User: The target is the archaeal thiamine biosynthesis protein ThiS.

Target sequence: MRVLVGLVPERTEREVVLPDRATGLELLRVLGRAPDVHILTRGDTPVPLDTPLEDGERVRVISVVSGGLA

Starting nanobody, numbered sequentially along the chain: QVQLQESGGGLVQAGSSLRLACAATGSVFGIIFMGWYRQAPGKQRGMVAIIDRSGYTLYADSVKGRFTISRDNAKNTVYLQMNSLKPEDTATYYCHALHRGDGSDDLDYEHYWGQGTQVTVSS

A model of the two together, with the target as the first chain:
Amino acid sequence: MRVLVGLVPERTEREVVLPDRATGLELLRVLGRAPDVHILTRGDTPVPLDTPLEDGERVRVISVVSGGLA
Amino acid sequence: QVQLQESGGGLVQAGSSLRLACAATGSVFGIIFMGWYRQAPGKQRGMVAIIDRSGYTLYADSVKGRFTISRDNAKNTVYLQMNSLKPEDTATYYCHALHRGDGSDDLDYEHYWGQGTQVTVSS
Repeated sequence: MRVLVGLVPERTEREVVLPDRATGLELLRVLGRAPDVHILTRGDTPVPLDTPLEDGERVRVISVVSGGLA
Repeated sequence: QVQLQESGGGLVQAGSSLRLACAATGSVFGIIFMGWYRQAPGKQRGMVAIIDRSGYTLYADSVKGRFTISRDNAKNTVYLQMNSLKPEDTATYYCHALHRGDGSDDLDYEHYWGQGTQVTVSS
């Protein structure tokens, strides 16, 4: 399946190919992003990372840590 | 233009309870959801609990069944009730708000953070 992923704060969108019945955990793994510091949303609603994604849907991955500070 | 003020941290023994509060002021109507993150020394800041505008909640697995997030819409305040505290819960707890940005881009979000409140759980 394919999902459209909005990345924050990067403000970019990517199409990501995932296995059928993939969840947000698989999405974050493919993106190389740690689950503890990212929020997955559908619109304005946070989504549990173990929720199956749907083919063709749009989600956002929001980083909650600053990328500019060490 | 949001200020977050945490309160309720402290030093307690294992098995005790604490209740954290986070009051939001400023442009509060643009807040999409609020939550709590924690950071122990040498660890990355990690999600504890999130609550959205409708009252939908998410929890980290490590706190499910022990912590409860709630909100008081009249006071623009979120609470974290922490029960059955363990030494592993020792951290600085930060209030977080995700706010919709002013731009036309639907990826325009702003993060706001409190200054943090220390929770220390002794064995």

Model: All the structures and binding outcomes here are computational predictions, and none comes from an experiment.

User: In the first trial, do I32L and Y109R tighten or loosen the modelled complex?

Model: Neither, so they are not kept. Leu32 in CDR1 rests on the target's Asp44 as isoleucine did. In CDR3, Arg109 gives up tyrosine's contacts with the target's Val8 and Arg60 and forms a salt bridge to Asp44, while the binder's Arg100 loses its own. One bridge seems simply to replace another.

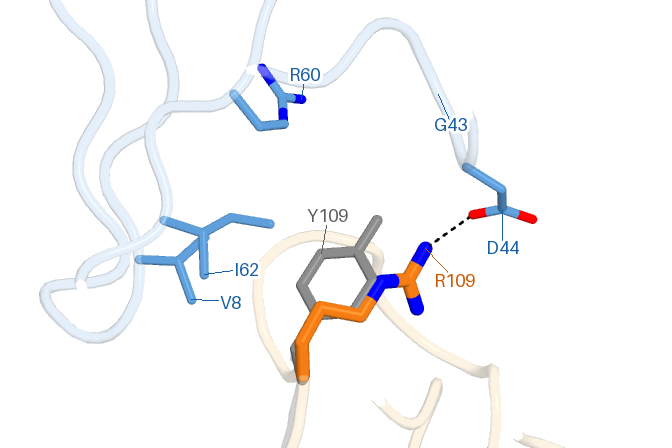
Y109R near the target's Val8, Asp44 and Arg60, with the old side chain gray, the new one orange and target residues blue. Only one of the repeated predictions is pictured each time, with dashes for its possible hydrogen bonds; the text counts only contacts that most of the models share.

User: Do S54R and Y56V compromise predicted recognition of the target?

Model: No, predicted recognition improves, and this becomes the best design so far. Both lie in CDR2. Ser54 had no lasting contact, whereas Arg54 grazes the target's Thr45. Tyr56 brushed the target's Pro46 and Pro48, and the smaller Val56 brushes Thr45 and Pro46. Such light contacts explain little, and neither mutation can be credited alone.

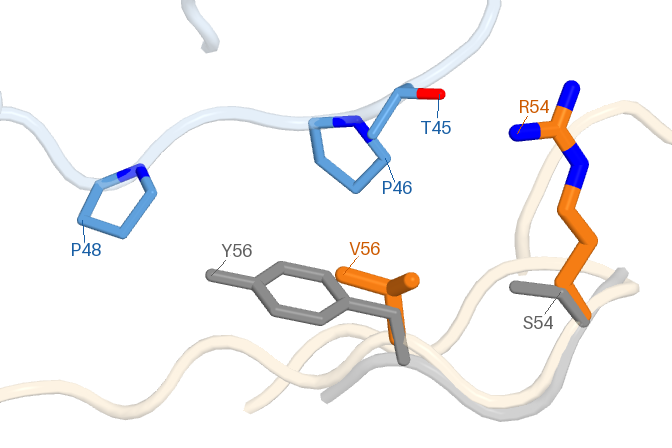
Y56V and S54R beside the target's Thr45, Pro46 and Pro48.

User: Does R100E leave predicted binding intact?

Model: Yes, essentially untouched, and Arg100 stays. Reversing this CDR3 charge removes the salt bridge to the target's Asp44, and Glu100 finds no steady partner. The bridge apparently adds little, as is common when charged groups can interact with water instead.

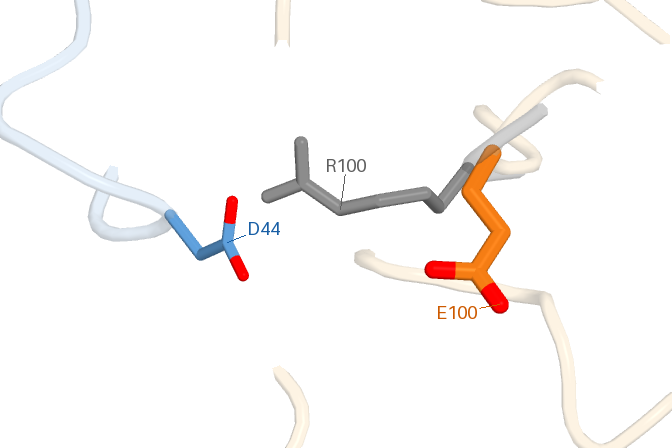
R100E beside the target's Asp44.

User: Do I32S and R54Q make the computed complex tighter or looser?

Model: It is about unchanged, and the pair is dropped. Ser32 loses isoleucine's contact with the target's Asp44, and Gln54 no longer grazes Thr45. The binder's Phe33 trades the target's Ile39 for Asp44 and Thr45, and its Tyr109 gains a hydrogen bond to Asp44, which may compensate.

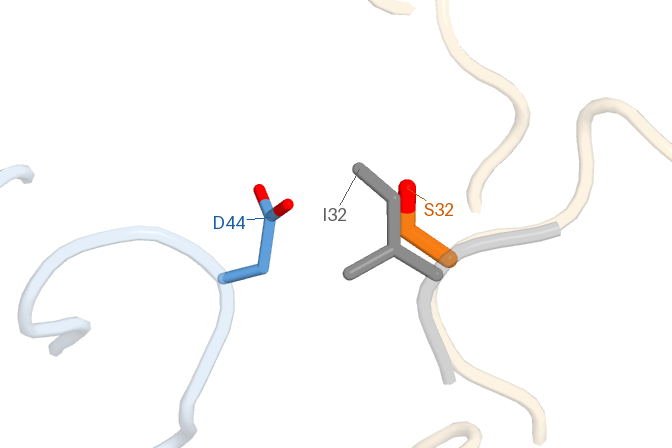
I32S beside the target's Asp44.

User: Is H111N expected to compromise recognition?

Model: No, recognition is predicted to improve, and Asn111 joins the best design so far. Like histidine, it hydrogen-bonds to the backbone of the target's Ser63 and lies against Val64. The differences arise around it: the binder's framework Trp113 gains a hydrogen bond to the Val64 backbone, and Tyr109 gains one to Asp44 while losing packing on Arg60 and Ile62. The smaller amide may let this end of CDR3 settle more closely.

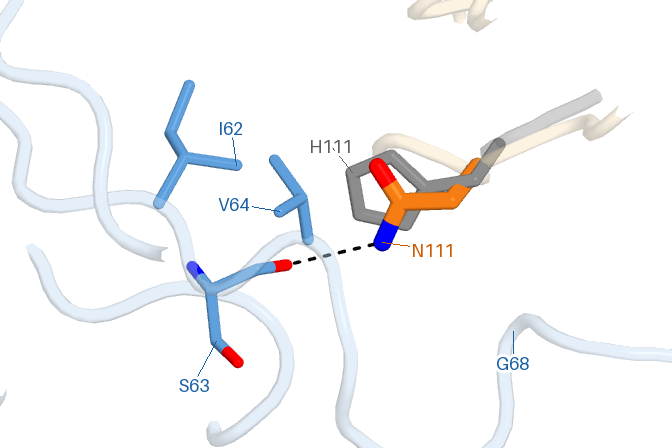
H111N with the target's Ile62, Ser63 and Val64.

User: Do F33Y and D106N leave binding intact in the model?

Model: No, they severely impair predicted binding and are discarded. Tyr33 in CDR1 still meets the target's Ile39 and Pro46 but loses Thr41. Asn106 in CDR3 keeps a backbone hydrogen bond to the target's Arg60 but, being neutral, loses the salt bridges to Arg58 and Arg60. A hydroxyl crowding a nonpolar patch could be responsible, as could the lost charge; this trial cannot separate them.

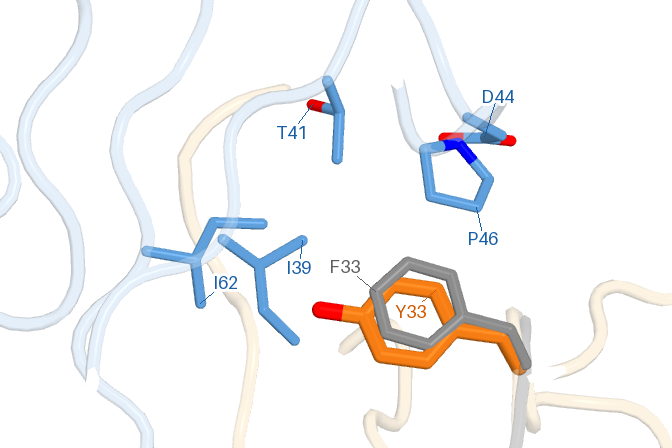
F33Y among the target's Ile39, Thr41 and Pro46.

User: Does L58Y tighten or loosen the modelled complex?

Model: It loosens it, so Leu58 stays. Both side chains at this CDR2 position lie against the target's Pro46, Val47 and Pro48, so the contacts do not explain the loss. The larger, stiffer ring may fit this stretch of loop less comfortably.

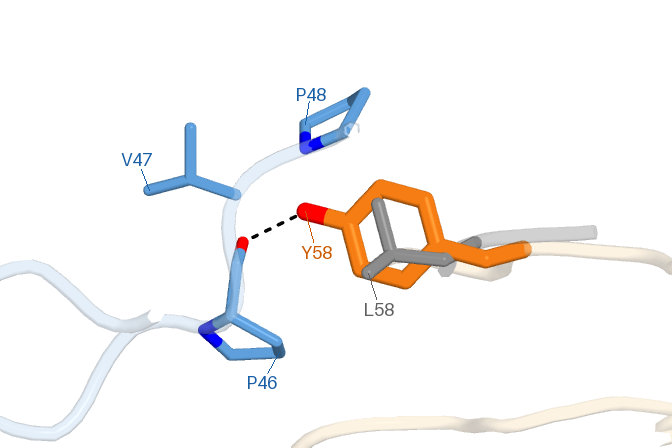
L58Y against the target's Pro46, Val47 and Pro48.

User: Does F33I compromise predicted recognition?

Model: No, predicted recognition improves, giving a new best design so far. Ile33 keeps the target's Ile39 and Pro46 and lets go of Thr41. In CDR3, Tyr109 regains packing on the target's Arg60 and Ile62, and Asp108 takes over the salt bridge to Arg11 from Asp105. I infer that a compact hydrophobic side chain suits this patch better than a ring. Tyr33 also lost Thr41, so that loss alone is unlikely to explain its trial.

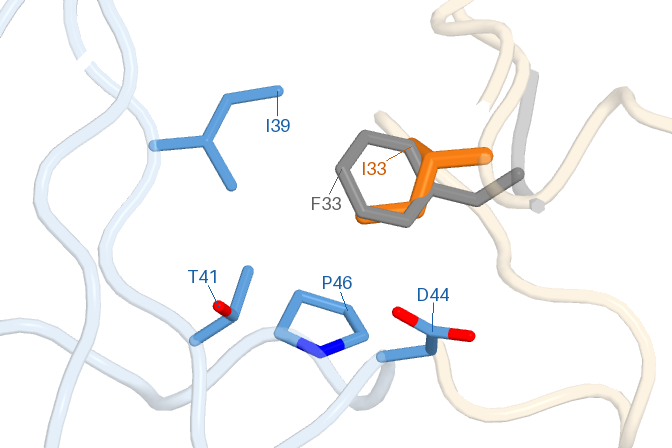
F33I among the target's Ile39, Thr41 and Pro46.

User: Is binding predicted to stay intact with V28T?

Model: Yes, it is essentially the same, and the mutation is not kept. Neither valine nor the similarly shaped threonine makes steady contact with the target from this part of CDR1.

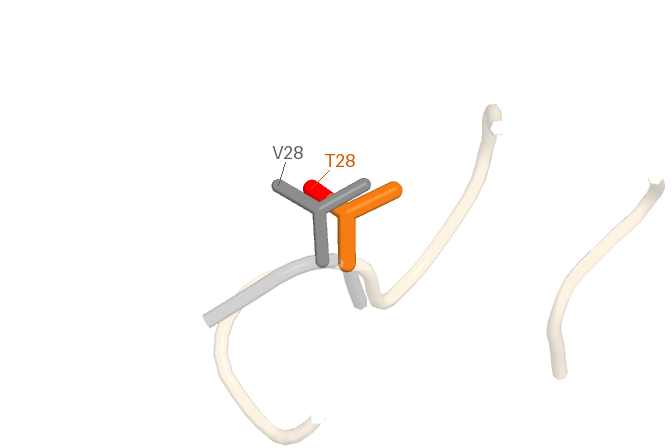
V28T, with no target residue close enough to be drawn.

User: In the computational model, does D106P tighten or loosen the complex?

Model: Neither, and Asp106 stays. Proline gives up the salt bridges to the target's Arg58 and Arg60 and the backbone hydrogen bond to Arg60, which it now only skims. The binder's Tyr109 picks up a hydrogen bond to that arginine. The charge looks dispensable here, which casts suspicion on Tyr33 in the earlier pair, though the background and the replacement both differ.

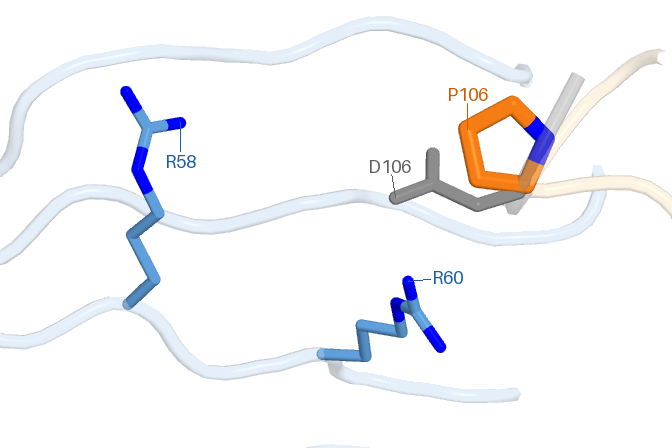
D106P beside the target's Arg58 and Arg60.

User: Would D108G and N111G compromise recognition?

Model: No, predicted recognition is about the same, and neither is carried forward. Gly108 loses the salt bridge to the target's Arg11, but the binder's Asp105 steps in. Gly111 loses asparagine's hydrogen bonds to the target's Ser63, Val64 and Ser66, at surprisingly little overall cost. Perhaps asparagine's advantage over histidine owes more to size than to those bonds.

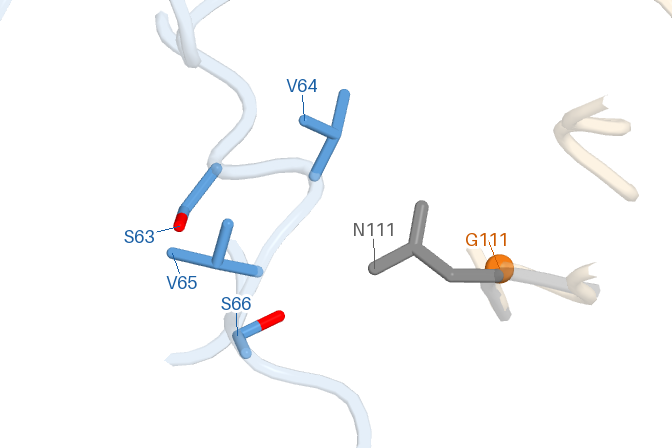
N111G alongside the target's Ser63, Val64, Val65 and Ser66.

User: Do L58V, S104D and L107F leave predicted binding intact?

Model: Yes, and they improve it, so all three enter the best design so far. Val58 keeps the target's Pro46 and Pro48 but releases Val47. Asp104 in CDR3, like serine, has no steady contact. Phe107 keeps leucine's contacts with the target's Gly6, Arg11 and Thr12, exchanges Val8 and Arg60 for Glu13, and adds a backbone hydrogen bond to Arg11.

The binder's Asp52 and Tyr109 also gain hydrogen bonds to Thr45 and Arg60, respectively. A flat ring could sit well over glycine, which has no side chain, but no single mutation can claim the gain.

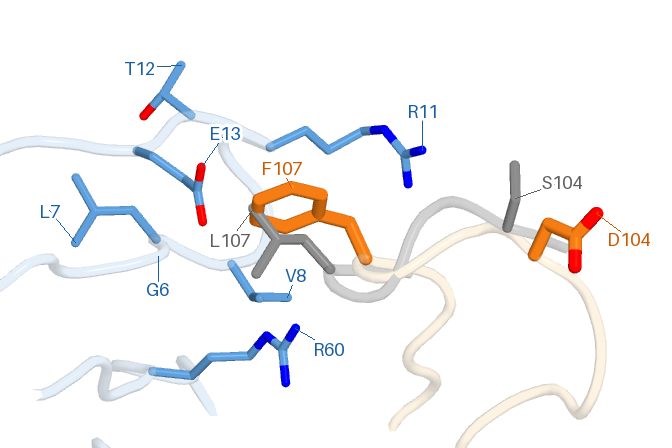
L107F and S104D, with the target's Gly6, Arg11, Thr12 and Glu13.

User: Do R100V and D106I tighten or loosen the computed complex?

Model: They loosen it and are dropped. Val100 loses the salt bridge to the target's Asp44, though it also removes a positive charge near Arg60. Asp106 by now only brushes the target's Arg58 and Arg60, and Ile106 only Arg60. Hydrogen bonds from the binder's Asp52 to Thr45 and Asn111 to Ser66 disappear. Each position tolerated a substitution earlier, so two β-branched hydrophobic residues may be disturbing the loop's shape.

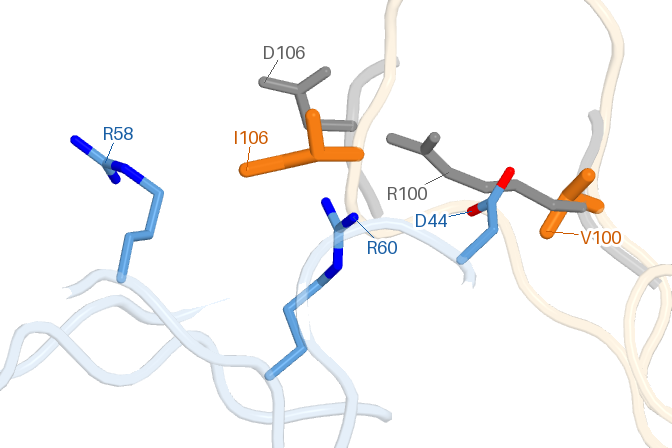
R100V and D106I near the target's Asp44, Arg58 and Arg60.

User: Do I50V, V58I and F107L compromise recognition in the model?

Model: Yes, predicted recognition suffers, and none is kept. The shorter Val50 in CDR2 holds the target's Pro46 but no longer reaches Ile39. Ile58 regains Val47, while Leu107 returns to Val8 and Arg60, losing Glu13 and the backbone bond to Arg11. The binder's Asp52 and Tyr109 lose their bonds to Thr45 and Arg60. This largely undoes the earlier triple mutation's contacts, but the blame cannot be divided.

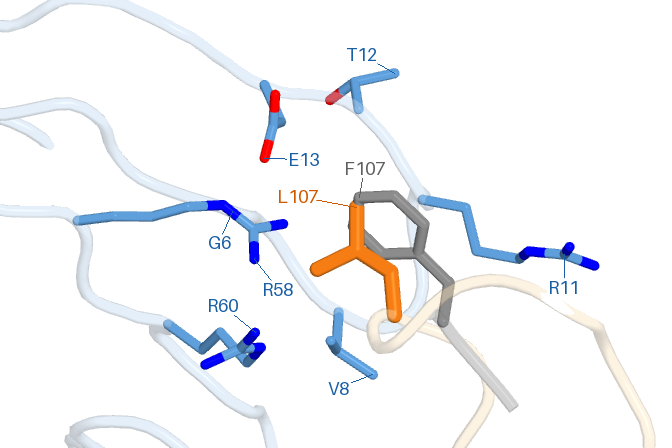
F107L with the target's Gly6, Val8, Arg11, Glu13 and Arg60.

User: Does I32F leave modelled binding intact?

Model: No, it impairs it, so Ile32 stays. Phe32 still rests on the target's Asp44, but the binder's Asp52 loses its hydrogen bond to neighboring Thr45. Leucine and serine were tolerated here in paired mutations, so the ring's bulk may be the trouble.

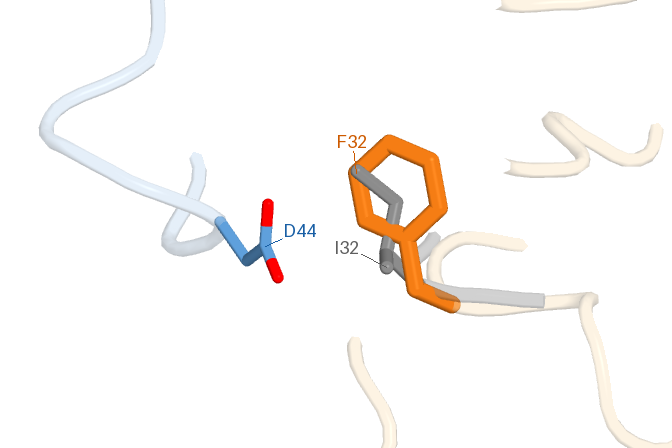
I32F beside the target's Asp44.

User: Is Y109W predicted to tighten or loosen the complex?

Model: It loosens the modelled complex greatly and is discarded. Trp109 keeps tyrosine's packing on the target's Val8, Arg60 and Ile62 and also reaches Asp44, but loses the hydrogen bond to Arg60. The binder's Asp52 and Asn111 lose their bonds to Thr45 and Ser66. Since an earlier variant with Arg109 did without the Arg60 bond, the likelier problem is a broad, rigid indole shifting the interface.

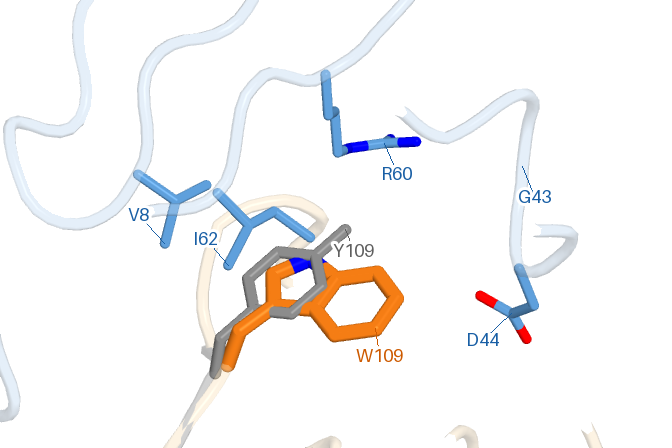
Y109W among the target's Val8, Asp44, Arg60 and Ile62.

User: Which design is best overall?

Model: The one carrying F33I, S54R, Y56V, L58V, S104D, L107F and H111N. It is predicted to bind far better than the starting nanobody, with a confidently modelled interface.

Its sequence is: QVQLQESGGGLVQAGSSLRLACAATGSVFGIIIMGWYRQAPGKQRGMVAIIDRRGVTVYADSVKGRFTISRDNAKNTVYLQMNSLKPEDTATYYCHALHRGDGDDDFDYENYWGQGTQVTVSS

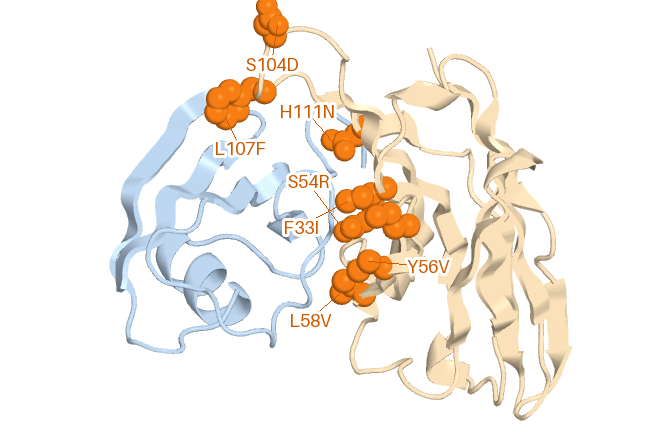
The whole final complex, with the target pale blue, the binder pale orange and side chains that differ from the start as orange spheres.

User: What does this target want from a binder?

Model: The predictions favor compact hydrophobic side chains around the target's Ile39, Pro46 and Pro48: Ile33, Ile50, Val56 and Val58 on the binder, with Asp52 hydrogen-bonding to Thr45. Of these, only Ile33 shows its benefit in isolation.

In CDR3, they favor Tyr109 against the target's Val8, Arg60 and Ile62 and, less certainly, Phe107 over Gly6 and Arg11 to Glu13. Around the target's Val64, asparagine at binder position 111 does better than histidine, alongside the framework's Tyr37 and Trp113.

Individual salt bridges from binder positions 100, 106 and 108 appear expendable, although Val100 and Ile106 together fare worse. The clearest thing to avoid is extra aromatic bulk at binder positions 32, 58 and 109, and probably 33, where a larger ring can keep most of the same contacts and still weaken predicted binding.